The target is the Fe2+/Zn2+ uptake regulation protein from Nostocales, possibly a single domain of it.

Target sequence: MKKQASEIVQILKSKGLRVTPQRFAVYSNLLNRQDHPTAEQILISLNQDSPTSSQATIYSSLQALRDVGLVREVLLDEGVCRYDANIASHHHFRCNKCGSIEDIDWQQVEGISFKGLRSGLTVDNYELTVRGVCDSCQN

Starting minibinder sequence: NNDEELSDEHIEKIKKDVKKLIEIIEEEMEENPDLKELLGDYLDEFKEMYVLLSNADKLSRSERRKLVRRYRKYKKGLEFILQ

Modelled complex:
């Protein structure tokens, strides 16, 4: 446990961030989950017993982490910003019934063609959001 | 209940625990130089809480509740670091 804390501290320092309890807590929380939380969900998770952190402090910490490339924004729903400490390119599956979000490894999606785009476009990157019904919701 | 959690007796128990946590943090900072910056911030927070707890008779009920919640949050964070 102290070893994981030391690793997180080293990552934050390597990006030039001062290591504060709030930045450490926010980044640690994101590293230990895969549900792509909103800032409010992060706040609730950090304060489940004692809600003393402010939304402003959470957003400030998220912005600092995003600015150094440790956290990315995931925009799957209109007006709702979600956060992910997995910054490698990947796709997402979203269940239409329960709203669950799963990561899809970049290489699990093959055969995408851009030949139908108008000829003036250069494709540098893409990300897919796959929508459907998860196995839990089919039964 | 919230009332019992804000009692002078409970506040005194928290104050004693905070004093103990300060001593633990100071020892851990010496033993773990890579965590010194992070633990130093925790130390500052607990020292500030100790001063407030020592003057809890000057705090409103709402301020006492916030102080108890602050203590619980930072204690949980410290336990995560030191496990």
């Amino acid at each position: 446990m102290k070893k994981q804390a030391s690793e997180i501290v080293q990552i934050l320092k390597s990006k030039g961030l001062r290591v504060t309890p709030q930045r450490f807590a926010v980044y640690s929380n994101l590293l230990n989950r895969q549900d792509h939380p909103t800032a409010e969900q992060i706040l609730i998770s950090l304060n489940q017993d004692s809600p003393t952190s402010s939304q402003a402090t959470i957003y400030s910490s998220l912005q600092a982490l995003r600015d150094v490339g440790l956290v990315r924004e995931v925009l799957l729903d209109e007006g709702v910003c979600r956060y992910d400490a997995n910054i490698a390119s990947h796709h997402h599956f979203r269940c239409n019934k329960c709203g669950s979000i799963e990561d899809i490894d970049w290489q699990q999606v093959e055969g995408i063609s851009f030949k139908g785009l108008r000829s003036g476009l250069t494709v540098d990157n893409y990300e897919l959001t796959v929508r459907g019904v998860c196995d839990s919701c089919q039964n | 209940n919230n009332d019992e959690e804000l009692s002078d007796e409970h506040i005194e128990k928290i104050k004693k625990d905070v004093k103990k946590l300060i001593e633990i943090i100071e020892e851990e900072m010496e033993e773990n130089p890579d965590l010194k910056e992070l633990l130093g911030d925790y130390l500052d927070e607990f020292k500030e809480m100790y001063v407030l707890l020592s003057n809890a008779d000057k705090l409103s009920r709402s301020e006492r509740r916030k102080l108890v919640r602050r203590y619980r949050k930072y204690k949980k964070g410290l336990e995560f670091i030191l496990q």

Every structure and binding outcome here was predicted by computation, and none was measured.

## Trial 1: K73->Y

In the predictions, K73->Y, on the binder's third helix, outperformed the starting design. The lysine had hydrogen-bonded to target S53, whereas the tyrosine rested against target N47. Elsewhere, binder K76 lost its salt bridge to target D49. A broad ring may suit this site better than a flexible, charged chain. This variant became the baseline.

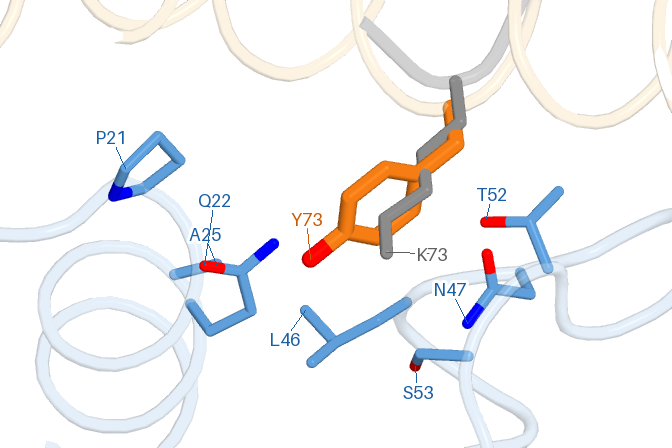
K73->Y near target N47 and S53, with the old side chain gray, the new one orange and target residues blue. The close-ups each come from a single predicted structure, whose polar contacts are dashed; the discussion ignores those that don't recur across predictions.

## Trial 2: R69->N

The predicted effect of R69->N, one turn earlier on that helix, was stronger binding. Arginine had packed against and hydrogen-bonded to target S50. Asparagine lay against S50 and P51 and made a backbone hydrogen bond with T52, while binder Y73 gained packing and a hydrogen bond with target S53. The shorter residue may have let this target loop settle closer. The edit joined the baseline.

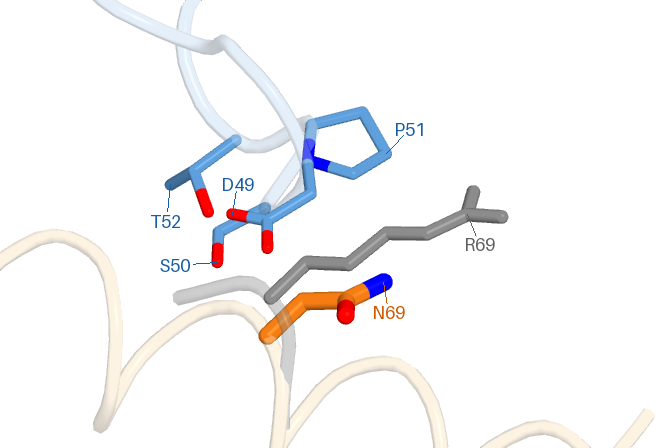
R69->N beside target D49, S50, P51 and T52.

## Trial 3: D41->G

Predicted binding rose with D41->G, in the binder's second helix. Aspartate had formed a salt bridge with target R18 and leaned on P21, which glycine only grazed. However, binder E37 gained a hydrogen bond to the backbone of target V19, and binder R70 and Y73 gained packing against target T52 and N47, respectively. Binder F80 left target S28.

Removing a side chain may have allowed a better overall fit, worth more than the salt bridge. The edit was carried forward.

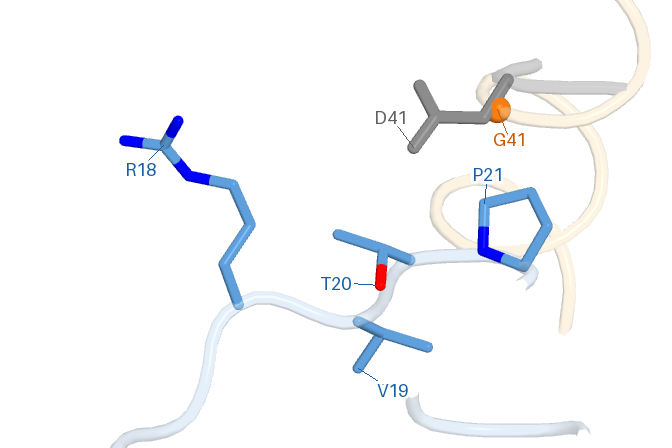
D41->G beside target R18, V19, T20 and P21.

## Trial 4: Y73->K

Taken on its own, Y73->K appeared to strongly disfavor predicted binding. By now the tyrosine packed against target Q22, L46, N47 and T52 and hydrogen-bonded to Q22 and S53. Restoring lysine kept only the S53 bond, and binder N69 and R70 lost contacts with target P51 and T52. The ring probably also helped position its neighbors. The baseline kept Y73.

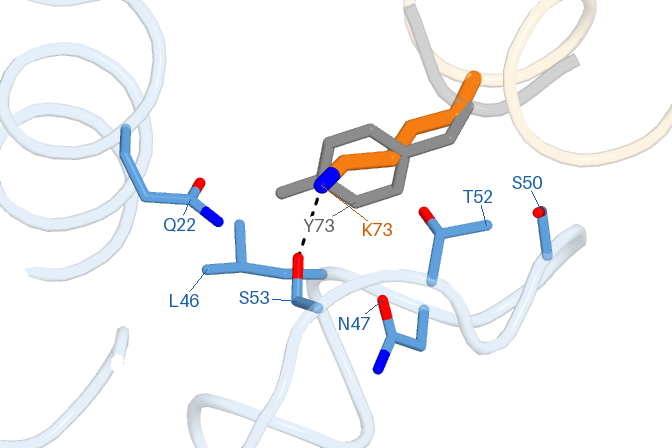
Y73->K among target Q22, L46, N47, T52 and S53.

## Trial 5: N32->D

With N32->D, in a binder loop, modelled binding was about on par with the baseline. Asparagine had brushed target K2, and aspartate merely brushed S6. Binder F80 regained target S28, and binder Q83 formed a backbone hydrogen bond with target K2. The added charge found no salt-bridge partner at this peripheral position and was not retained.

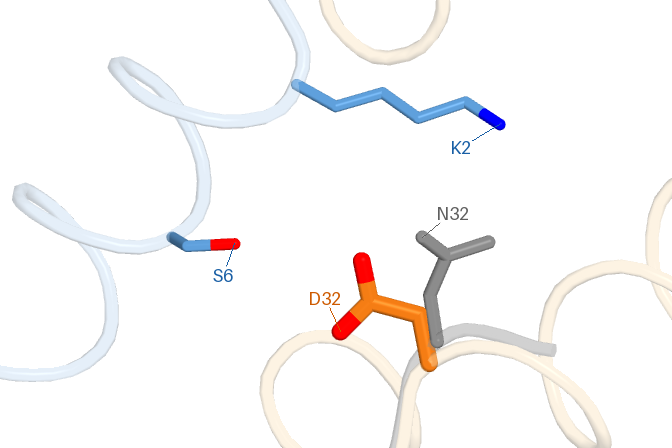
N32->D near target K2 and S6.

## Trial 6: L38->F

L38->F, in the second helix, was predicted to fall far short of the baseline. Leucine had nestled against target V9, V19 and F24, a hydrophobic patch. With phenylalanine, no reliable bound arrangement emerged. The ring is also nonpolar, so its size or shape was a plausible problem. Leucine stayed.

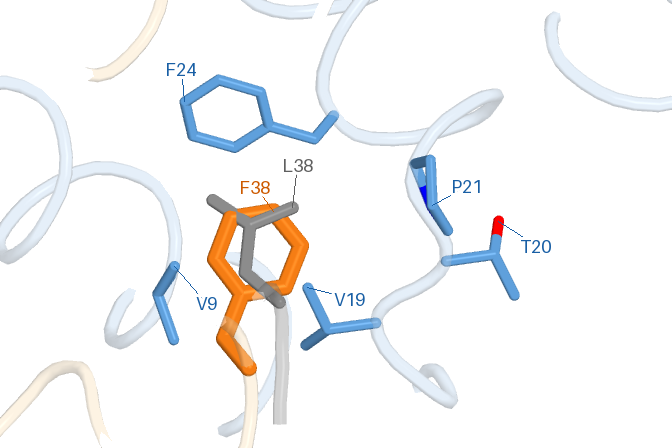
L38->F beside target V9, V19 and F24.

## Trial 7: E37->Q

With E37->Q, also in the second helix, binding was predicted to be neither stronger nor weaker. Glutamine preserved the glutamate's packing against target K13 and V19 and its hydrogen bond to the V19 backbone. The salt bridge to K13 disappeared, as did binder L35's contact with target K2. Reach and hydrogen bonding therefore seemed more important here than charge. The baseline kept E37.

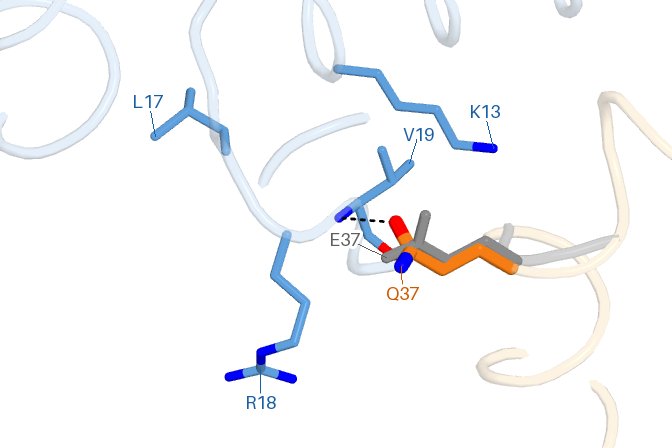
E37->Q near target K13 and V19.

## Trial 8: Y42->D

Computed binding dropped sharply with Y42->D. The tyrosine, on the second helix, had lain against target P21, and the aspartate variant could not be placed on the target with confidence. Aromatic rings stack well on proline, and a short, charged side chain offers no comparable surface. The edit was discarded.

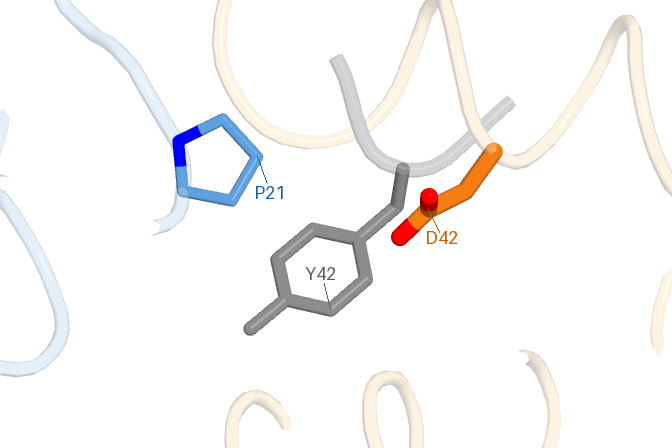
Y42->D beside target P21.

## Trial 9: D34->F

By itself, D34->F appeared neutral for predicted binding. Aspartate, early in the second helix, had hydrogen-bonded to target S6. Phenylalanine instead spread across S6, V9 and Q10 on the target's first helix. The new packing may simply have offset the lost bond. The baseline was unchanged.

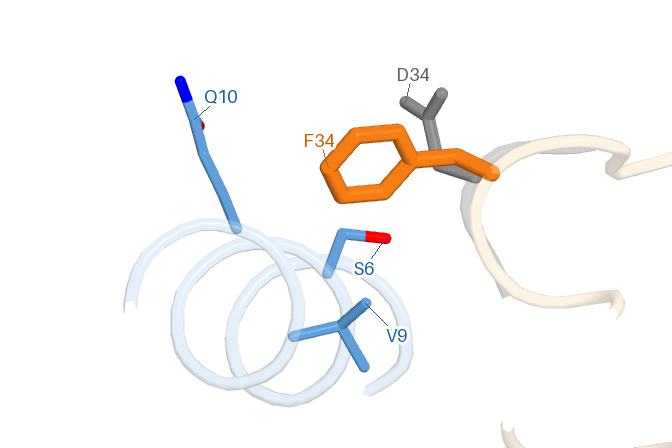
D34->F beside target S6, V9 and Q10.

## Trial 10: Y42->L

The Y42->L binder was predicted to be much looser than the baseline. Leucine still touched target P21, as tyrosine had, but binder L35, E37 and Y73 lost packing against target K2, K13 and N47, respectively. A nonpolar contact alone was apparently insufficient, and the larger ring may help seat the helices. Tyrosine stayed.

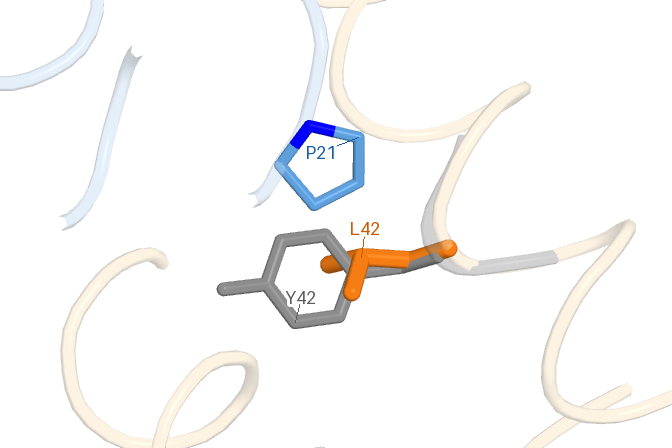
Y42->L beside target P21.

## Trial 11: L38->H

In the models, L38->H greatly underperformed the baseline. Leucine's fit against target V9, V19 and F24 gave way to an uncertain placement of the binder. Histidine is flat and polar, and its ring nitrogens would find few partners among those side chains. Like phenylalanine, it may also have had an unsuitable shape. It was not kept.

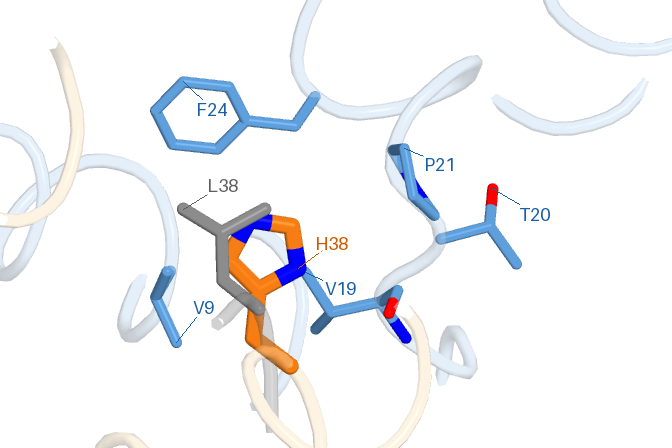
L38->H beside target V9, V19 and F24.

## Trial 12: L35->D

The predicted effect of L35->D, in the second helix, was much weaker binding. Leucine had covered target K2, A5 and S6, while aspartate touched only M1.

Neighboring contacts shifted too. Binder E28 traded its salt bridge with target K2 for a hydrogen bond to the M1 backbone, and binder D34 traded its bond to target S6 for a backbone bond with K13. Binder I81 picked up target M1, and binder E37 lost packing on target K13. Replacing a nonpolar surface with a charge probably unseated this end of the interface. The baseline kept L35.

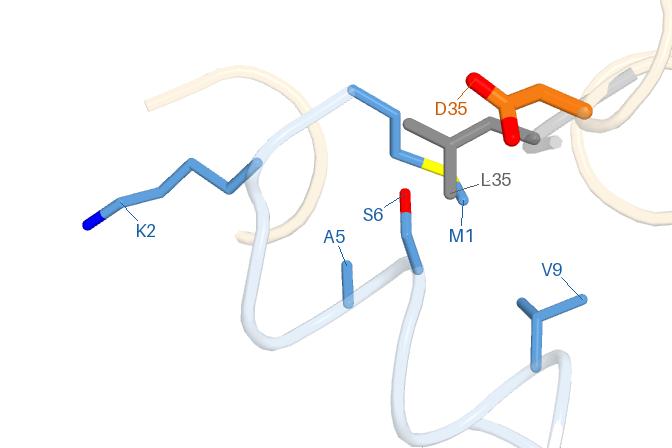
L35->D near target M1, K2, A5 and S6.

## Trial 13: Y73->W

Predicted binding stayed about level with Y73->W. Tryptophan lacked the tyrosine's hydrogen bonds to target Q22 and S53, but bonded to the L46 backbone and packed against Q22, A25, S50 and T52. Binder Y74 gained contact with target P21, while binder K76 and Q83 lost target Q48 and M1, respectively. Alongside the lysine result, this suggested that a large aromatic mattered more than any particular hydrogen bond. Tyrosine remained in the baseline.

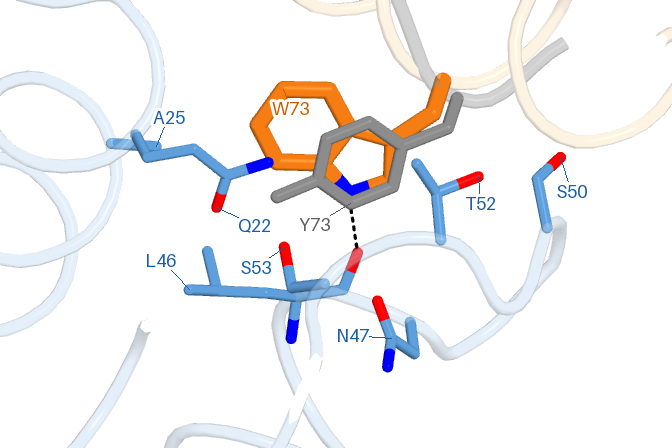
Y73->W among target Q22, A25, L46, S50 and T52.

## Trial 14: L38->R

As a lone edit, L38->R appeared highly unfavorable to modelled binding. No dependable complex was predicted once arginine replaced the leucine facing target V9, V19 and F24. Burying a charge there should be costly. Together with phenylalanine and histidine, this pointed to a need for a compact, nonpolar side chain. The edit was dropped.

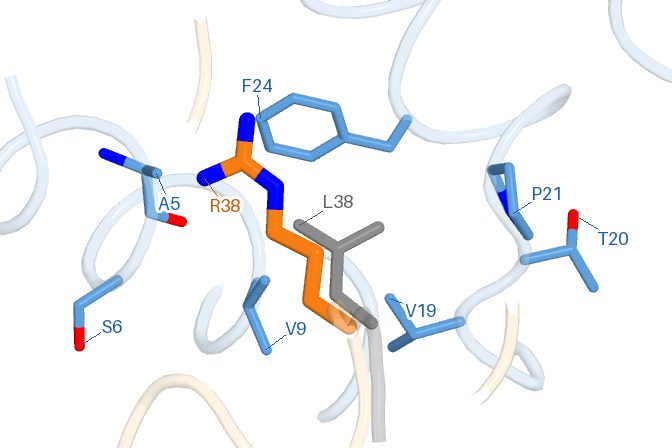
L38->R, with the variant laid onto the earlier design's pose, near target V9, V19 and F24.

## Trial 15: Y74->S

With Y74->S, in the third helix, the binder was predicted to be looser than the baseline. Tyrosine had hydrogen-bonded to target Q22, whereas serine made no consistent target contact. Binder N69 also lost packing on target S50 and P51, and binder R70 on target T52. Serine retains a hydroxyl but probably lacked the reach and bulk needed here. Y74 stayed.

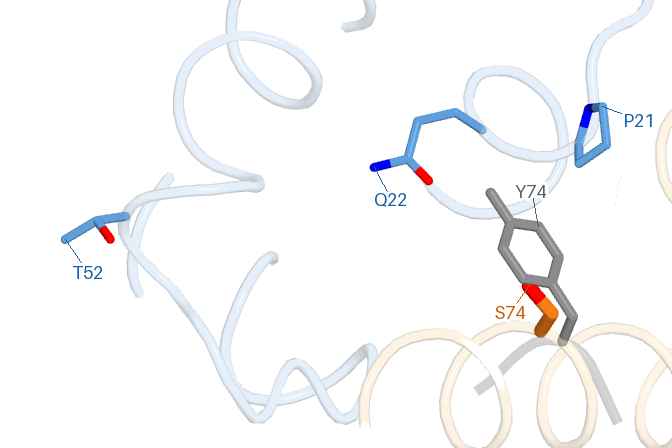
Y74->S near target P21, Q22 and T52.

## Trial 16: Y42->A

Y42->A was computed to perform far below the baseline. Alanine removed the ring that had rested on target P21, and the binder's position became uncertain. Since alanine adds no charge, the ring's absence was the simplest explanation shared by the alanine, leucine and aspartate results. The edit was not adopted.

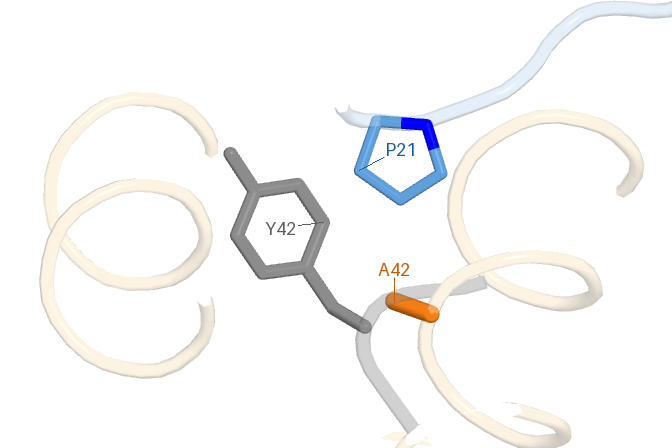
Y42->A beside target P21.

## Trial 17: R70->K

The expected effect of R70->K, in the third helix, was little change in binding. Lysine packed against target T52, as arginine had, although binder L35 lost contact with target K2. Either long, positively charged side chain seemed adequate. The baseline kept R70.

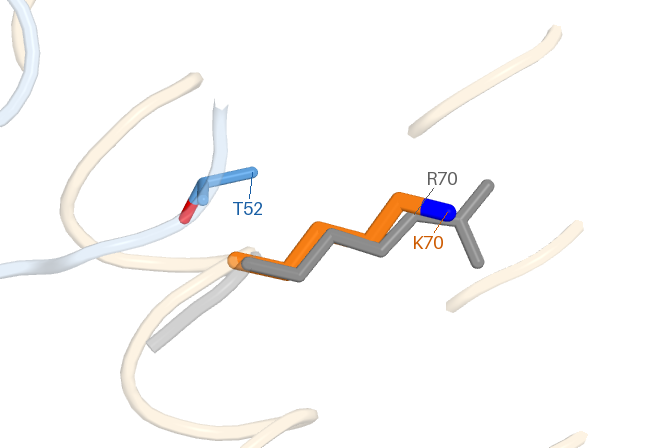
R70->K beside target T52.

## What the predictions favor

The best design came from trial 3 and carried D41->G/R69->N/K73->Y. It was predicted to bind far better than the starting design, with a confidently modelled interface.

Final sequence: NNDEELSDEHIEKIKKDVKKLIEIIEEEMEENPDLKELLGGYLDEFKEMYVLLSNADKLSRSERRKLVNRYRYYKKGLEFILQ

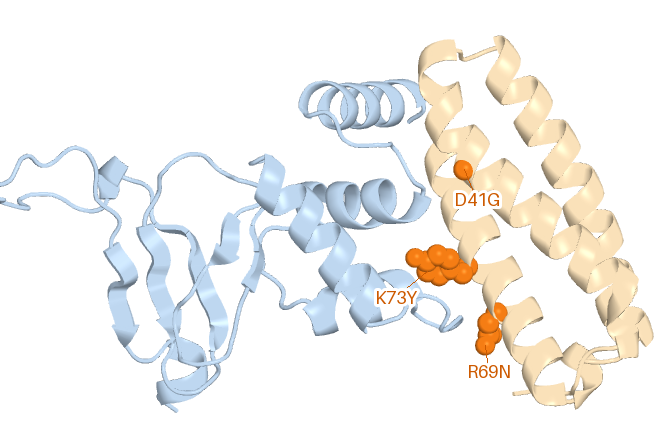
The final complex, with the target pale blue, the binder pale orange and side chains that differ from the start as orange spheres.

On the binder's second helix, the predictions favor leucine at 38 against target V9, V19 and F24, leucine at 35 against target K2, A5 and S6, and tyrosine at 42 over target P21. At binder position 41, glycine is preferred to aspartate, despite the lost salt bridge.

On the third helix, they favor tyrosine or tryptophan at 73, near target Q22, L46 and T52, and tyrosine at 74, reaching target Q22. Asparagine at 69 suits the target's S50–T52 loop better than arginine. Binder positions 32, 34, 37 and 70 each tolerated the substitution tried, without a predicted gain.

The changes to avoid in the binder, according to these models, are rings or arginine at 38, aspartate at 35, lysine at 73, and smaller, nonaromatic side chains at 42 or 74.